# Substitutions at the interface of a minibinder and a thioredoxin-like protein

The target was a thioredoxin-like fold domain-containing protein from the Terrabacteria group: MRVLWSAGIWTIASIAKDMSFLMIEIRVFTHPTCVTCPNAIQMVQRLTEQDPQTQMRLISLATVNGREIAKSLSVLSVPTIFVNETRFVGVPKWDDLLEAVEREKHNMPA

The starting design was a minibinder of 68 residues: SDDEFRAMLREFGFDEEEFEENEDEFEEFLNENPEVLLAAPSDDPADIVEHYRRLFESYRAWREARRA

A model of the two together, with the target as the first chain:
């Protein structure tokens, strides 16, 4: 009795086919003790909920791997957010984050 | 700070070596449950301890659920 849900399943499969090719990963460098990181995380989470071409990746400095990635990218403080090559130190303005994401969409293959 | 985080790990019953051996699991937990980071502590020590309590209780529960 769930024939109406076939469209939903088909949509999920279509998204999976495209993810490796068309996703914008927004990396958020954080730490559990970071007082201002919730604002950044909440903002990026809201963006990913509105835009299926984006996904959030949390990188925690509480782990060795997170510290190694931060060192390789010269991340000196948290929160720090990357939209591909665009870096935001601290909590960005919503409009600036959106503009960075929209710019990256124009750089994606048609 | 990282020293503060490690002290809280011990306070809430985690073995530091076991945690370090499973840091990929902790990072997966954070990415699956980002809401645990949305109630970050204020500068009040009581709020900081409560934040860690919720964080580690959530992590422990999440790990147990994966084994079910």
């Amino acid at each position: 009795m769930r024939v109406l849900w076939s469209a939903g399943i088909w949509t999920i499969a279509s998204i999976a086919k495209d993810m490796s090719f068309l996703m914008i990963e927004i990396r958020v460098f954080t730490h559990p003790t970071c007082v201002t990181c919730p604002n950044a995380i909440q903002m990026v989470q809201r963006l990913t909920e509105q835009d299926p071409q984006t996904q959030m990746r949390l990188i925690s400095l509480a782990t060795v791997n997170g510290r190694e990635i931060a060192k390789s990218l010269s991340v000196l403080s948290v929160p720090t957010i990357f939209v591909n090559e665009t870096r935001f130190v601290g909590v960005p303005k919503w409009d600036d984050l959106l503009e960075a994401v929209e710019r990256e969409k124009h750089n994606m293959p048609a | 700070s990282d020293d503060e985080f490690r002290a809280m790990l011990r306070e809430f019953g985690f073995d530091e070596e076991e945690f370090e051996e499973n840091e990929d699991e902790f990072e997966e937990f954070l990415n699956e449950n980002p809401e645990v980071l949305l109630a970050a502590p204020s500068d009040d020590p009581a709020d900081i301890v409560e934040h860690y309590r919720r964080l580690f209780e959530s992590y422990r529960a999440w790990r147990e659920a994966r084994r079910a």

The site on the target comprised a loop from Pro32 to Val35, a helix bearing Pro38, Ile41, Gln42 and Gln45, a strand from Met56 to Ser60, and a loop and helix spanning Ala62 to Arg67. All structures were predicted, and the binding outcomes were computed from them rather than measured. Each mutant was built from and compared with the best design so far, called the template.

## The loops around target Val64 and Thr33

When p.Glu23Leu was introduced into the template, predicted binding declined sharply. Glu23, in binder helix 2, had rested against target Thr63 and hydrogen-bonded to the backbone of Val64. A leucine side chain cannot form that bond, which may explain why the mutant could not be placed reliably on the target.

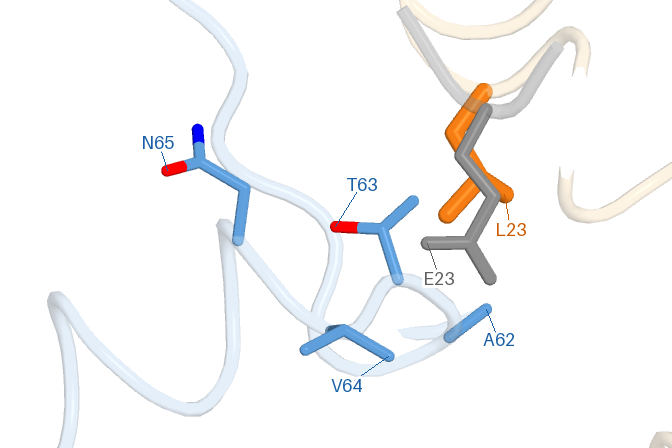
The p.Glu23Leu substitution, with the old side chain in gray, the new one in orange and target Ala62 to Asn65 in blue. These views use one predicted model apiece and draw its polar contacts as dashes; the description keeps to bonds found in a majority of the models.

The substitution p.Ile48Arg seemed to help modelled binding. Ile48, in binder helix 4, had made no consistent contact, whereas arginine just reached target Thr33 and Val35. Its length may have helped, although such faint contact explained little. This mutant became the template.

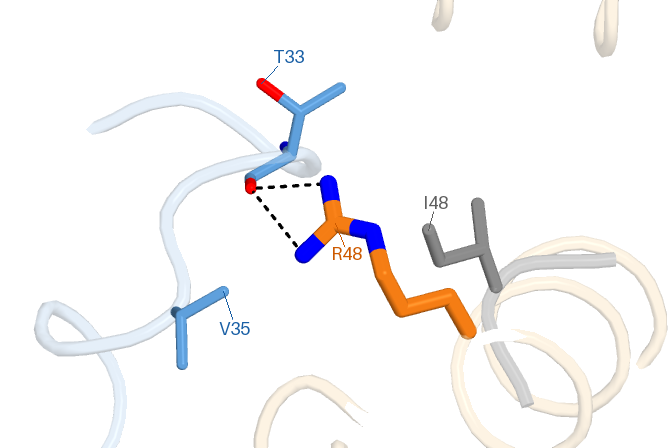
The p.Ile48Arg substitution beside target Thr33 and Val35.

Next came p.Glu23Thr, and predicted affinity improved greatly. Threonine preserved the packing with target Thr63 and the bond to the Val64 backbone. Binder Glu20 gained contact with target Val64 and a salt bridge to Arg67, while binder Arg6 lost its bond to the backbone of target Ala62. The shorter polar side chain may have let helix 2 settle differently. Thr23 was carried forward.

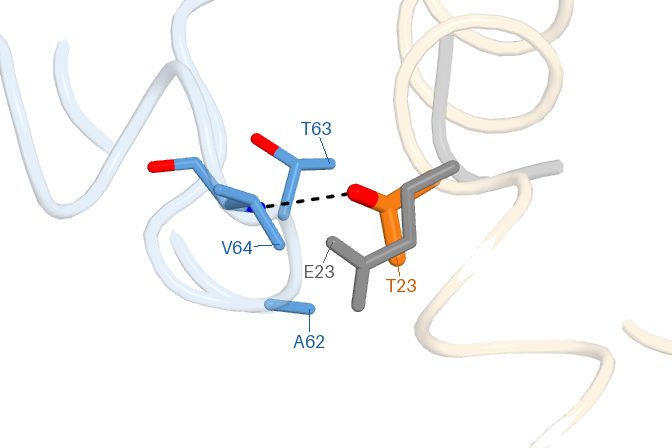
The p.Glu23Thr substitution beside target Ala62, Thr63 and Val64.

## The target strand and its flanking surfaces

Relative to the template, p.Ser1Asp/p.Phe5Asp/p.Glu27Ile made the predicted interaction much weaker, and no dependable complex emerged. Phe5, in binder helix 1, had lain against target His31, Pro32 and Ala62, and binder Glu27 had formed a salt bridge with target Arg57. Putting a charge at the first position or removing it from the second could have been costly, but the substitutions were not separated.

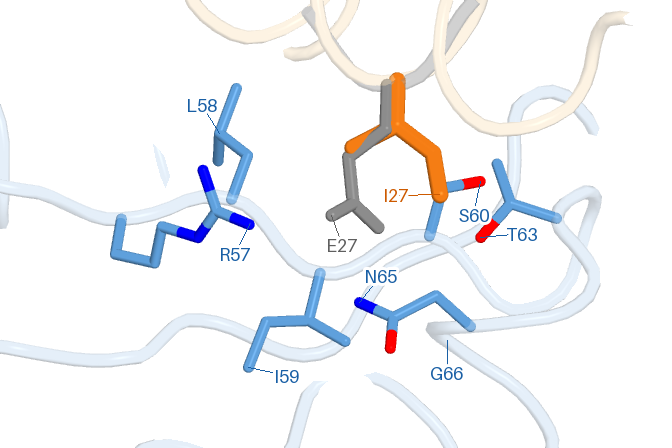
The p.Glu27Ile substitution, overlaid on the template's pose, near target Arg57, Ser60, Thr63 and Asn65.

With p.Ser1Gln/p.Glu20Gln/p.Glu27Leu in the template, computed binding declined steeply. Binder Leu27 packed against target Ile59, Ser60 and Thr63, but gave up the salt bridge to Arg57 and hydrogen bonds to Thr63 and Asn65. Binder Gln20 traded the salt bridge with target Arg67 for bonds to the target backbone, and binder position 1 lost its backbone bond to target Thr33. The new contacts apparently did not compensate.

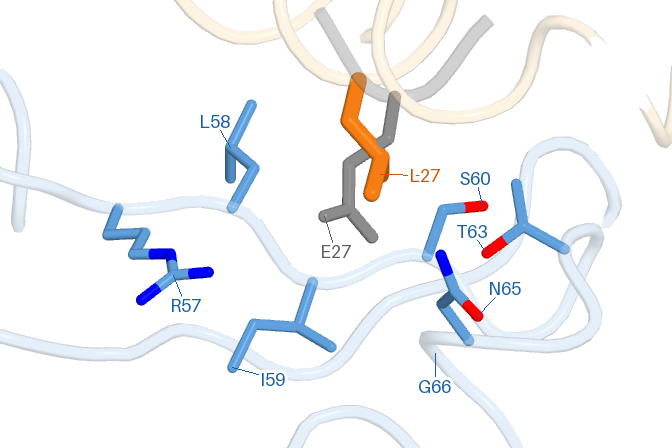
The p.Glu27Leu substitution near target Arg57, Ile59, Ser60 and Thr63.

The combination p.Phe5Leu/p.Glu20Met/p.Leu38Ile seemed to hurt predicted binding badly, leaving the binder's placement uncertain. It removed the ring at binder position 5 and the charge at 20. It also put a β-branched residue into helix 3, where Leu38 had met target Ile41 and Gln42. Any of these could have contributed.

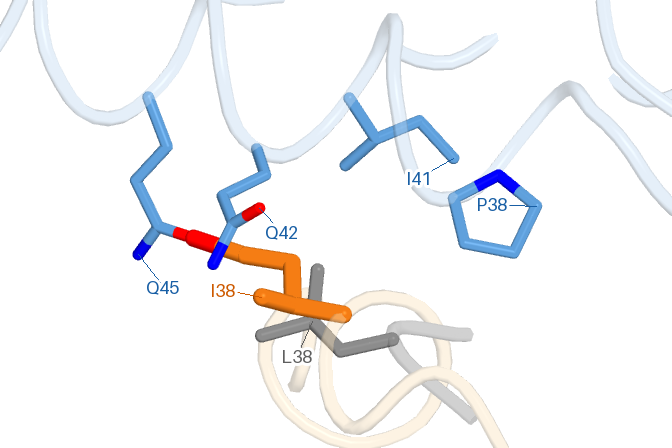
The p.Leu38Ile substitution beside target Pro38, Ile41, Gln42 and Gln45.

The next mutant carried p.Phe26Lys, and expected affinity worsened greatly. Phe26, in binder helix 2, had leaned on target Pro32, whereas the lysine mutant found no convincing position. Aromatic rings pack well against proline, and a flexible, charged side chain was probably a poor replacement.

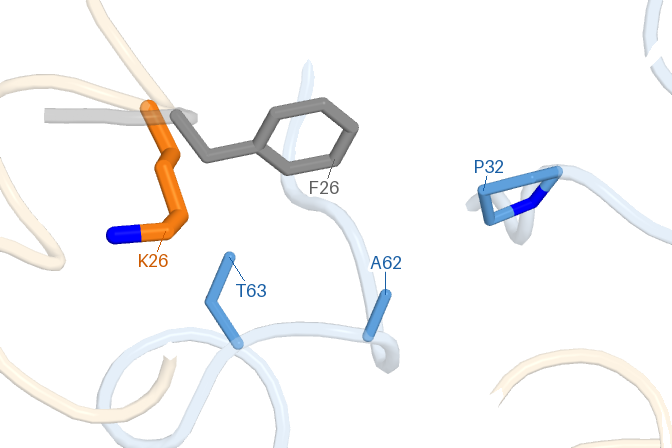
The p.Phe26Lys substitution near target Pro32, Ala62 and Thr63.

Compared with the template, p.Phe5Met/p.Ala40Ile/p.Leu55Phe made the modelled interaction far weaker. Binder positions 40 and 55 still touched target Pro38 and Pro32, respectively, but binder Met5 did not reach target Ala62. Hydrogen bonds from binder Asp2 and Glu27 to target His31 and Thr63 also disappeared. These modest shifts did not clearly explain so large a loss.

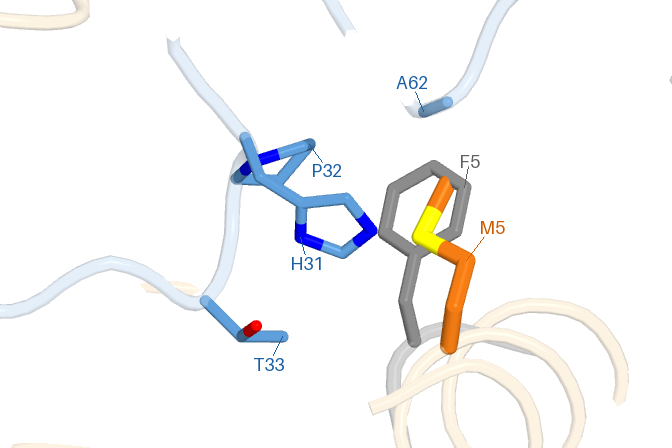
The p.Phe5Met substitution beside target His31, Pro32, Thr33 and Ala62.

## Binder helices 2 and 3

When p.Phe19Leu/p.Glu20Asp/p.Pro34Ala was introduced, predicted binding fell markedly. Binder position 19 remained marginal, the shorter Asp20 lost the salt bridge to target Arg67, and binder Ala34 only grazed target Met56, against which proline had packed. Binder Thr23 also lost its bond to target Val64. The smaller side chains may together have loosened the fit.

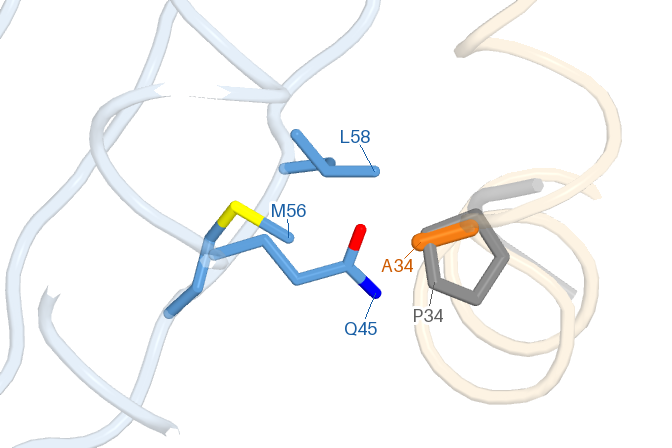
The p.Pro34Ala substitution near target Gln45, Met56 and Leu58.

The substitution p.Glu35Gln seemed neutral for computed binding. Neither side chain at this position in binder helix 3 engaged the target consistently, so the charge probably mattered little. The template kept Glu35.

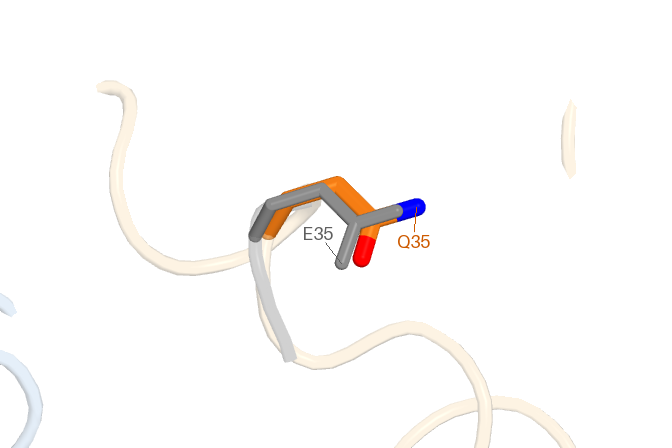
The p.Glu35Gln substitution, with no target residue near enough to draw.

Then came p.Asn31Tyr, and predicted affinity worsened sharply. Asn31, in binder helix 2, had packed against target Leu58 and hydrogen-bonded to its backbone, whereas tyrosine made no lasting contact. The binder also lost its salt bridge to target Arg57 and its packing with Met56. A compact amide suits the exposed backbone of a strand, and the bulky ring probably could not fit there.

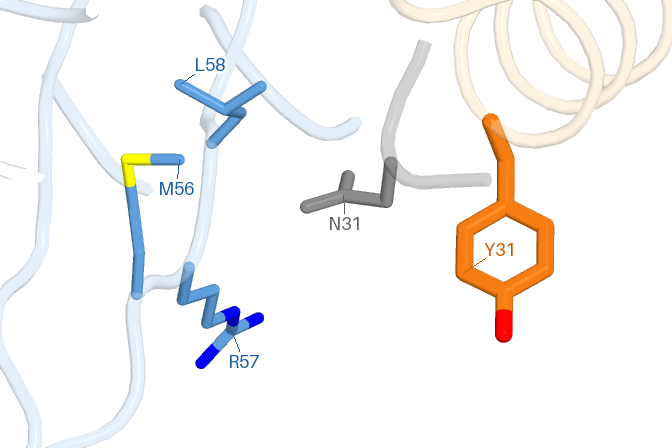
The p.Asn31Tyr substitution beside target Met56, Arg57 and Leu58.

Relative to the template, p.Leu38Phe made the predicted interaction neither stronger nor weaker. Binder Phe38 retained contact with target Ile41 and Gln42, reached Gln45, and bonded to Gln42 through its own backbone. This helical surface appeared to tolerate a larger hydrophobic residue without rewarding it, and Leu38 stayed in the binder.

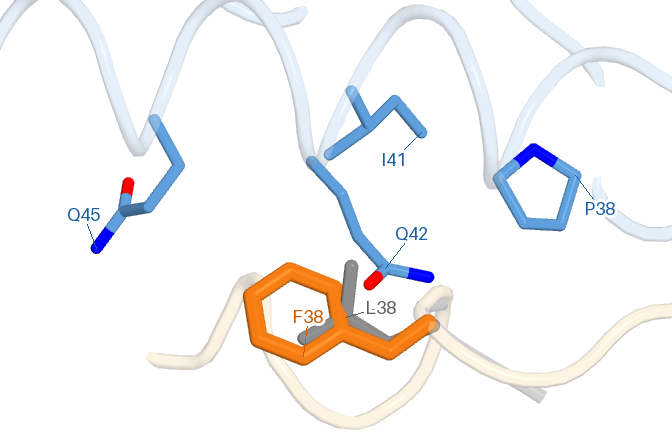
The p.Leu38Phe substitution beside target Pro38, Ile41, Gln42 and Gln45.

## The target Pro32 loop and the surface from Ser60 to Arg67

When p.Thr23Glu/p.Ala40Pro/p.His51Phe was introduced, predicted binding improved. The restored binder Glu23 bonded to the backbones of target Val64 and Asn65. In the binder loop after helix 3, Pro40 covered target Thr33, Cys34, Val35 and Pro38, where alanine had met only Pro38. In binder helix 4, Phe51 replaced histidine's bond to the target Pro32 backbone with packing against Pro32 and Thr33, while binder Phe5 lost contact with that loop. The substitutions could not be credited individually from this mutant, and all three entered the template.

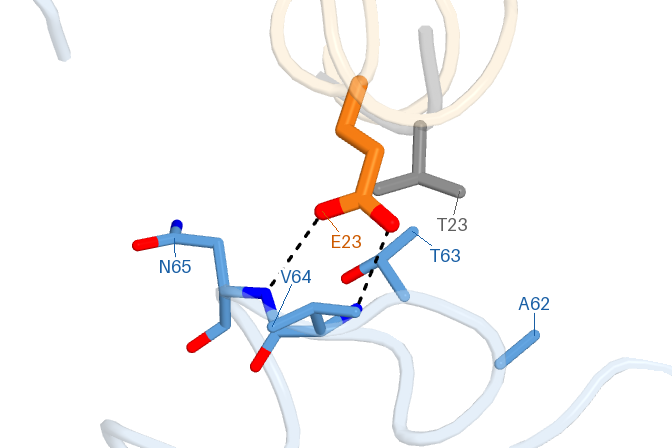
The p.Thr23Glu substitution beside target Ala62 to Asn65.

The substitution p.Asp2Gly appeared to leave modelled binding unchanged. Binder Asp2 had formed a salt bridge with target Arg67, and glycine made no regular contact. An ion pair at a presumably mobile, solvated chain end may have been worth little. The template was retained.

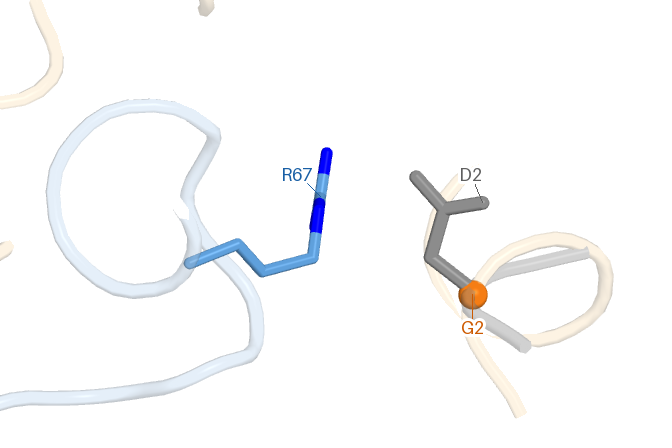
The p.Asp2Gly substitution near target Arg67.

The reversion p.Phe51His followed, and expected affinity worsened greatly. Histidine regained its bond to the target Pro32 backbone, and binder Phe5 returned to that loop. However, the packing of binder position 51 against target Pro32 and Thr33 was lost, as was the bond from binder Glu23 to target Asn65. This single change showed that Phe51 mattered in this template, probably because a nonpolar ring covered the loop better.

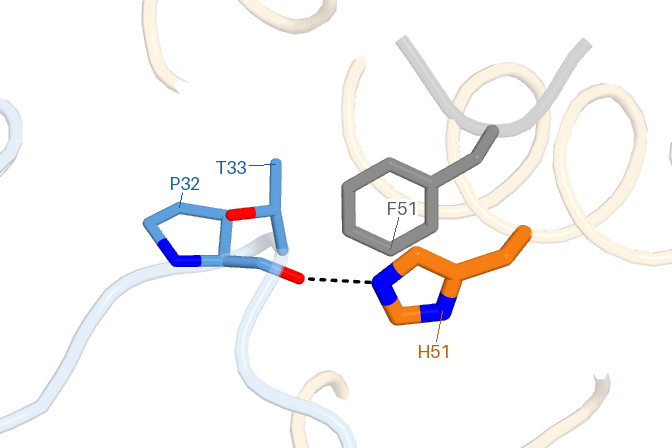
The p.Phe51His substitution beside target Pro32 and Thr33.

Against the template, p.Glu23Met made the computed interaction weaker. Methionine still lay against target Thr63 and Val64 but lost the bonds to the Val64 and Asn65 backbones, and binder Glu27 lost its bond to target Ser60. Together with the earlier leucine and threonine mutants, this suggested that binder position 23 needed hydrogen bonding as well as packing.

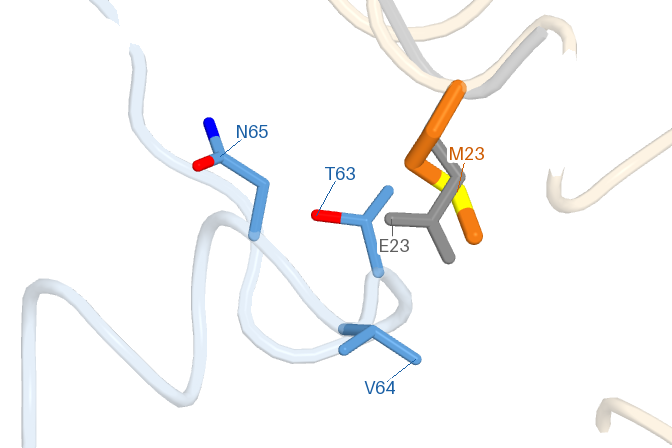
The p.Glu23Met substitution beside target Thr63, Val64 and Asn65.

When p.Asp24Glu was introduced, predicted binding held steady. Neither acid at this position in binder helix 2 kept contact with the target. Binder Glu27 exchanged some contacts with target Ser60 and Thr63 for others with Asn65, apparently an even trade. The substitution was not kept.

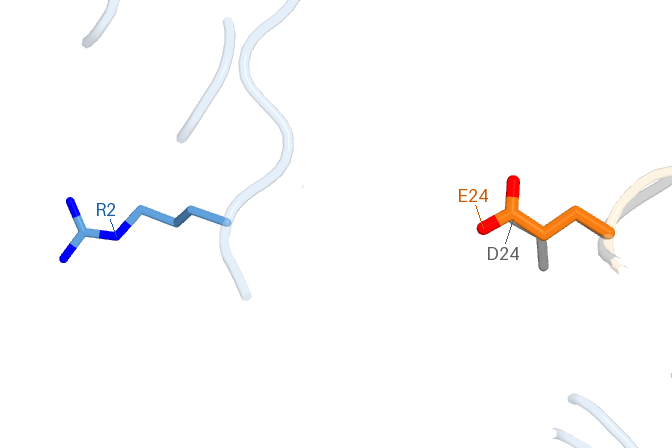
The p.Asp24Glu substitution, drawn with target Arg2.

The combination p.Glu27Asn/p.Leu38Trp/p.Tyr52Asn seemed to hurt predicted binding severely, and no trustworthy arrangement was found. Binder Glu27 had hydrogen-bonded to target Ser60 and Thr63, binder Leu38 had sat on the target helix, and binder Tyr52 had covered target Thr33. Lost reach or charge, excess bulk and a missing ring were all plausible causes.

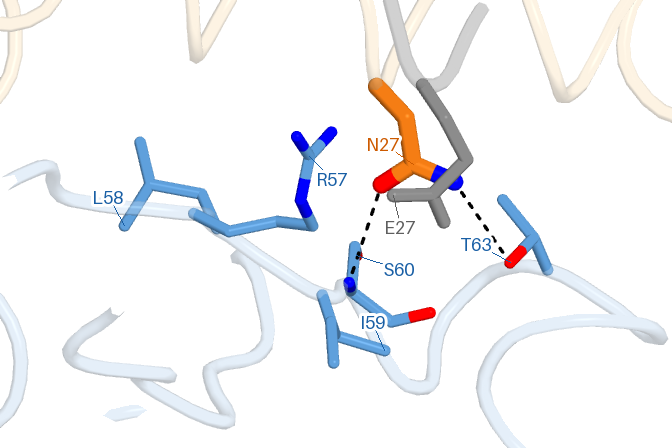
The p.Glu27Asn substitution near target Arg57 to Ser60 and Thr63.

## The interface as a whole

The best design carried p.Ala40Pro/p.Ile48Arg/p.His51Phe, with position 23 back at its original glutamate. Its interface was modelled with confidence, and its predicted binding was far better than that of the starting design.

Its sequence was: SDDEFRAMLREFGFDEEEFEENEDEFEEFLNENPEVLLAPPSDDPADRVEFYRRLFESYRAWREARRA

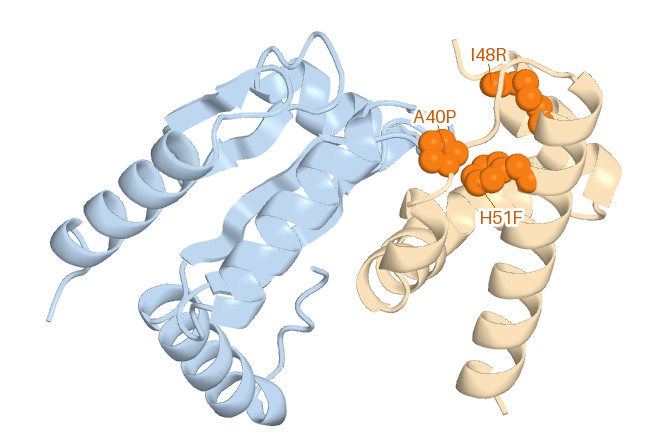
The final complex, with the target in pale blue, the binder in pale orange and the side chains that differ from the start as orange spheres.

The predictions favored largely nonpolar cover for the target loop from Pro32 to Val35. The clearest evidence was for binder Phe51, which was joined there by Pro40, Tyr52, Leu55 and the beneficial long side chain of Arg48. Binder Leu37 and either leucine or phenylalanine at 38 suited the adjacent target helix.

Along the target strand and the following loop, the predictions favored polar side chains able to bond to the backbone: asparagine at binder position 31, and glutamate or threonine at 23. Binder Glu27 and Phe5 also seemed worth keeping, although they were replaced only in combinations. The changes to avoid were a hydrophobic side chain at binder position 23, lysine in place of Phe26, a bulky ring at 31 and a return to histidine at 51.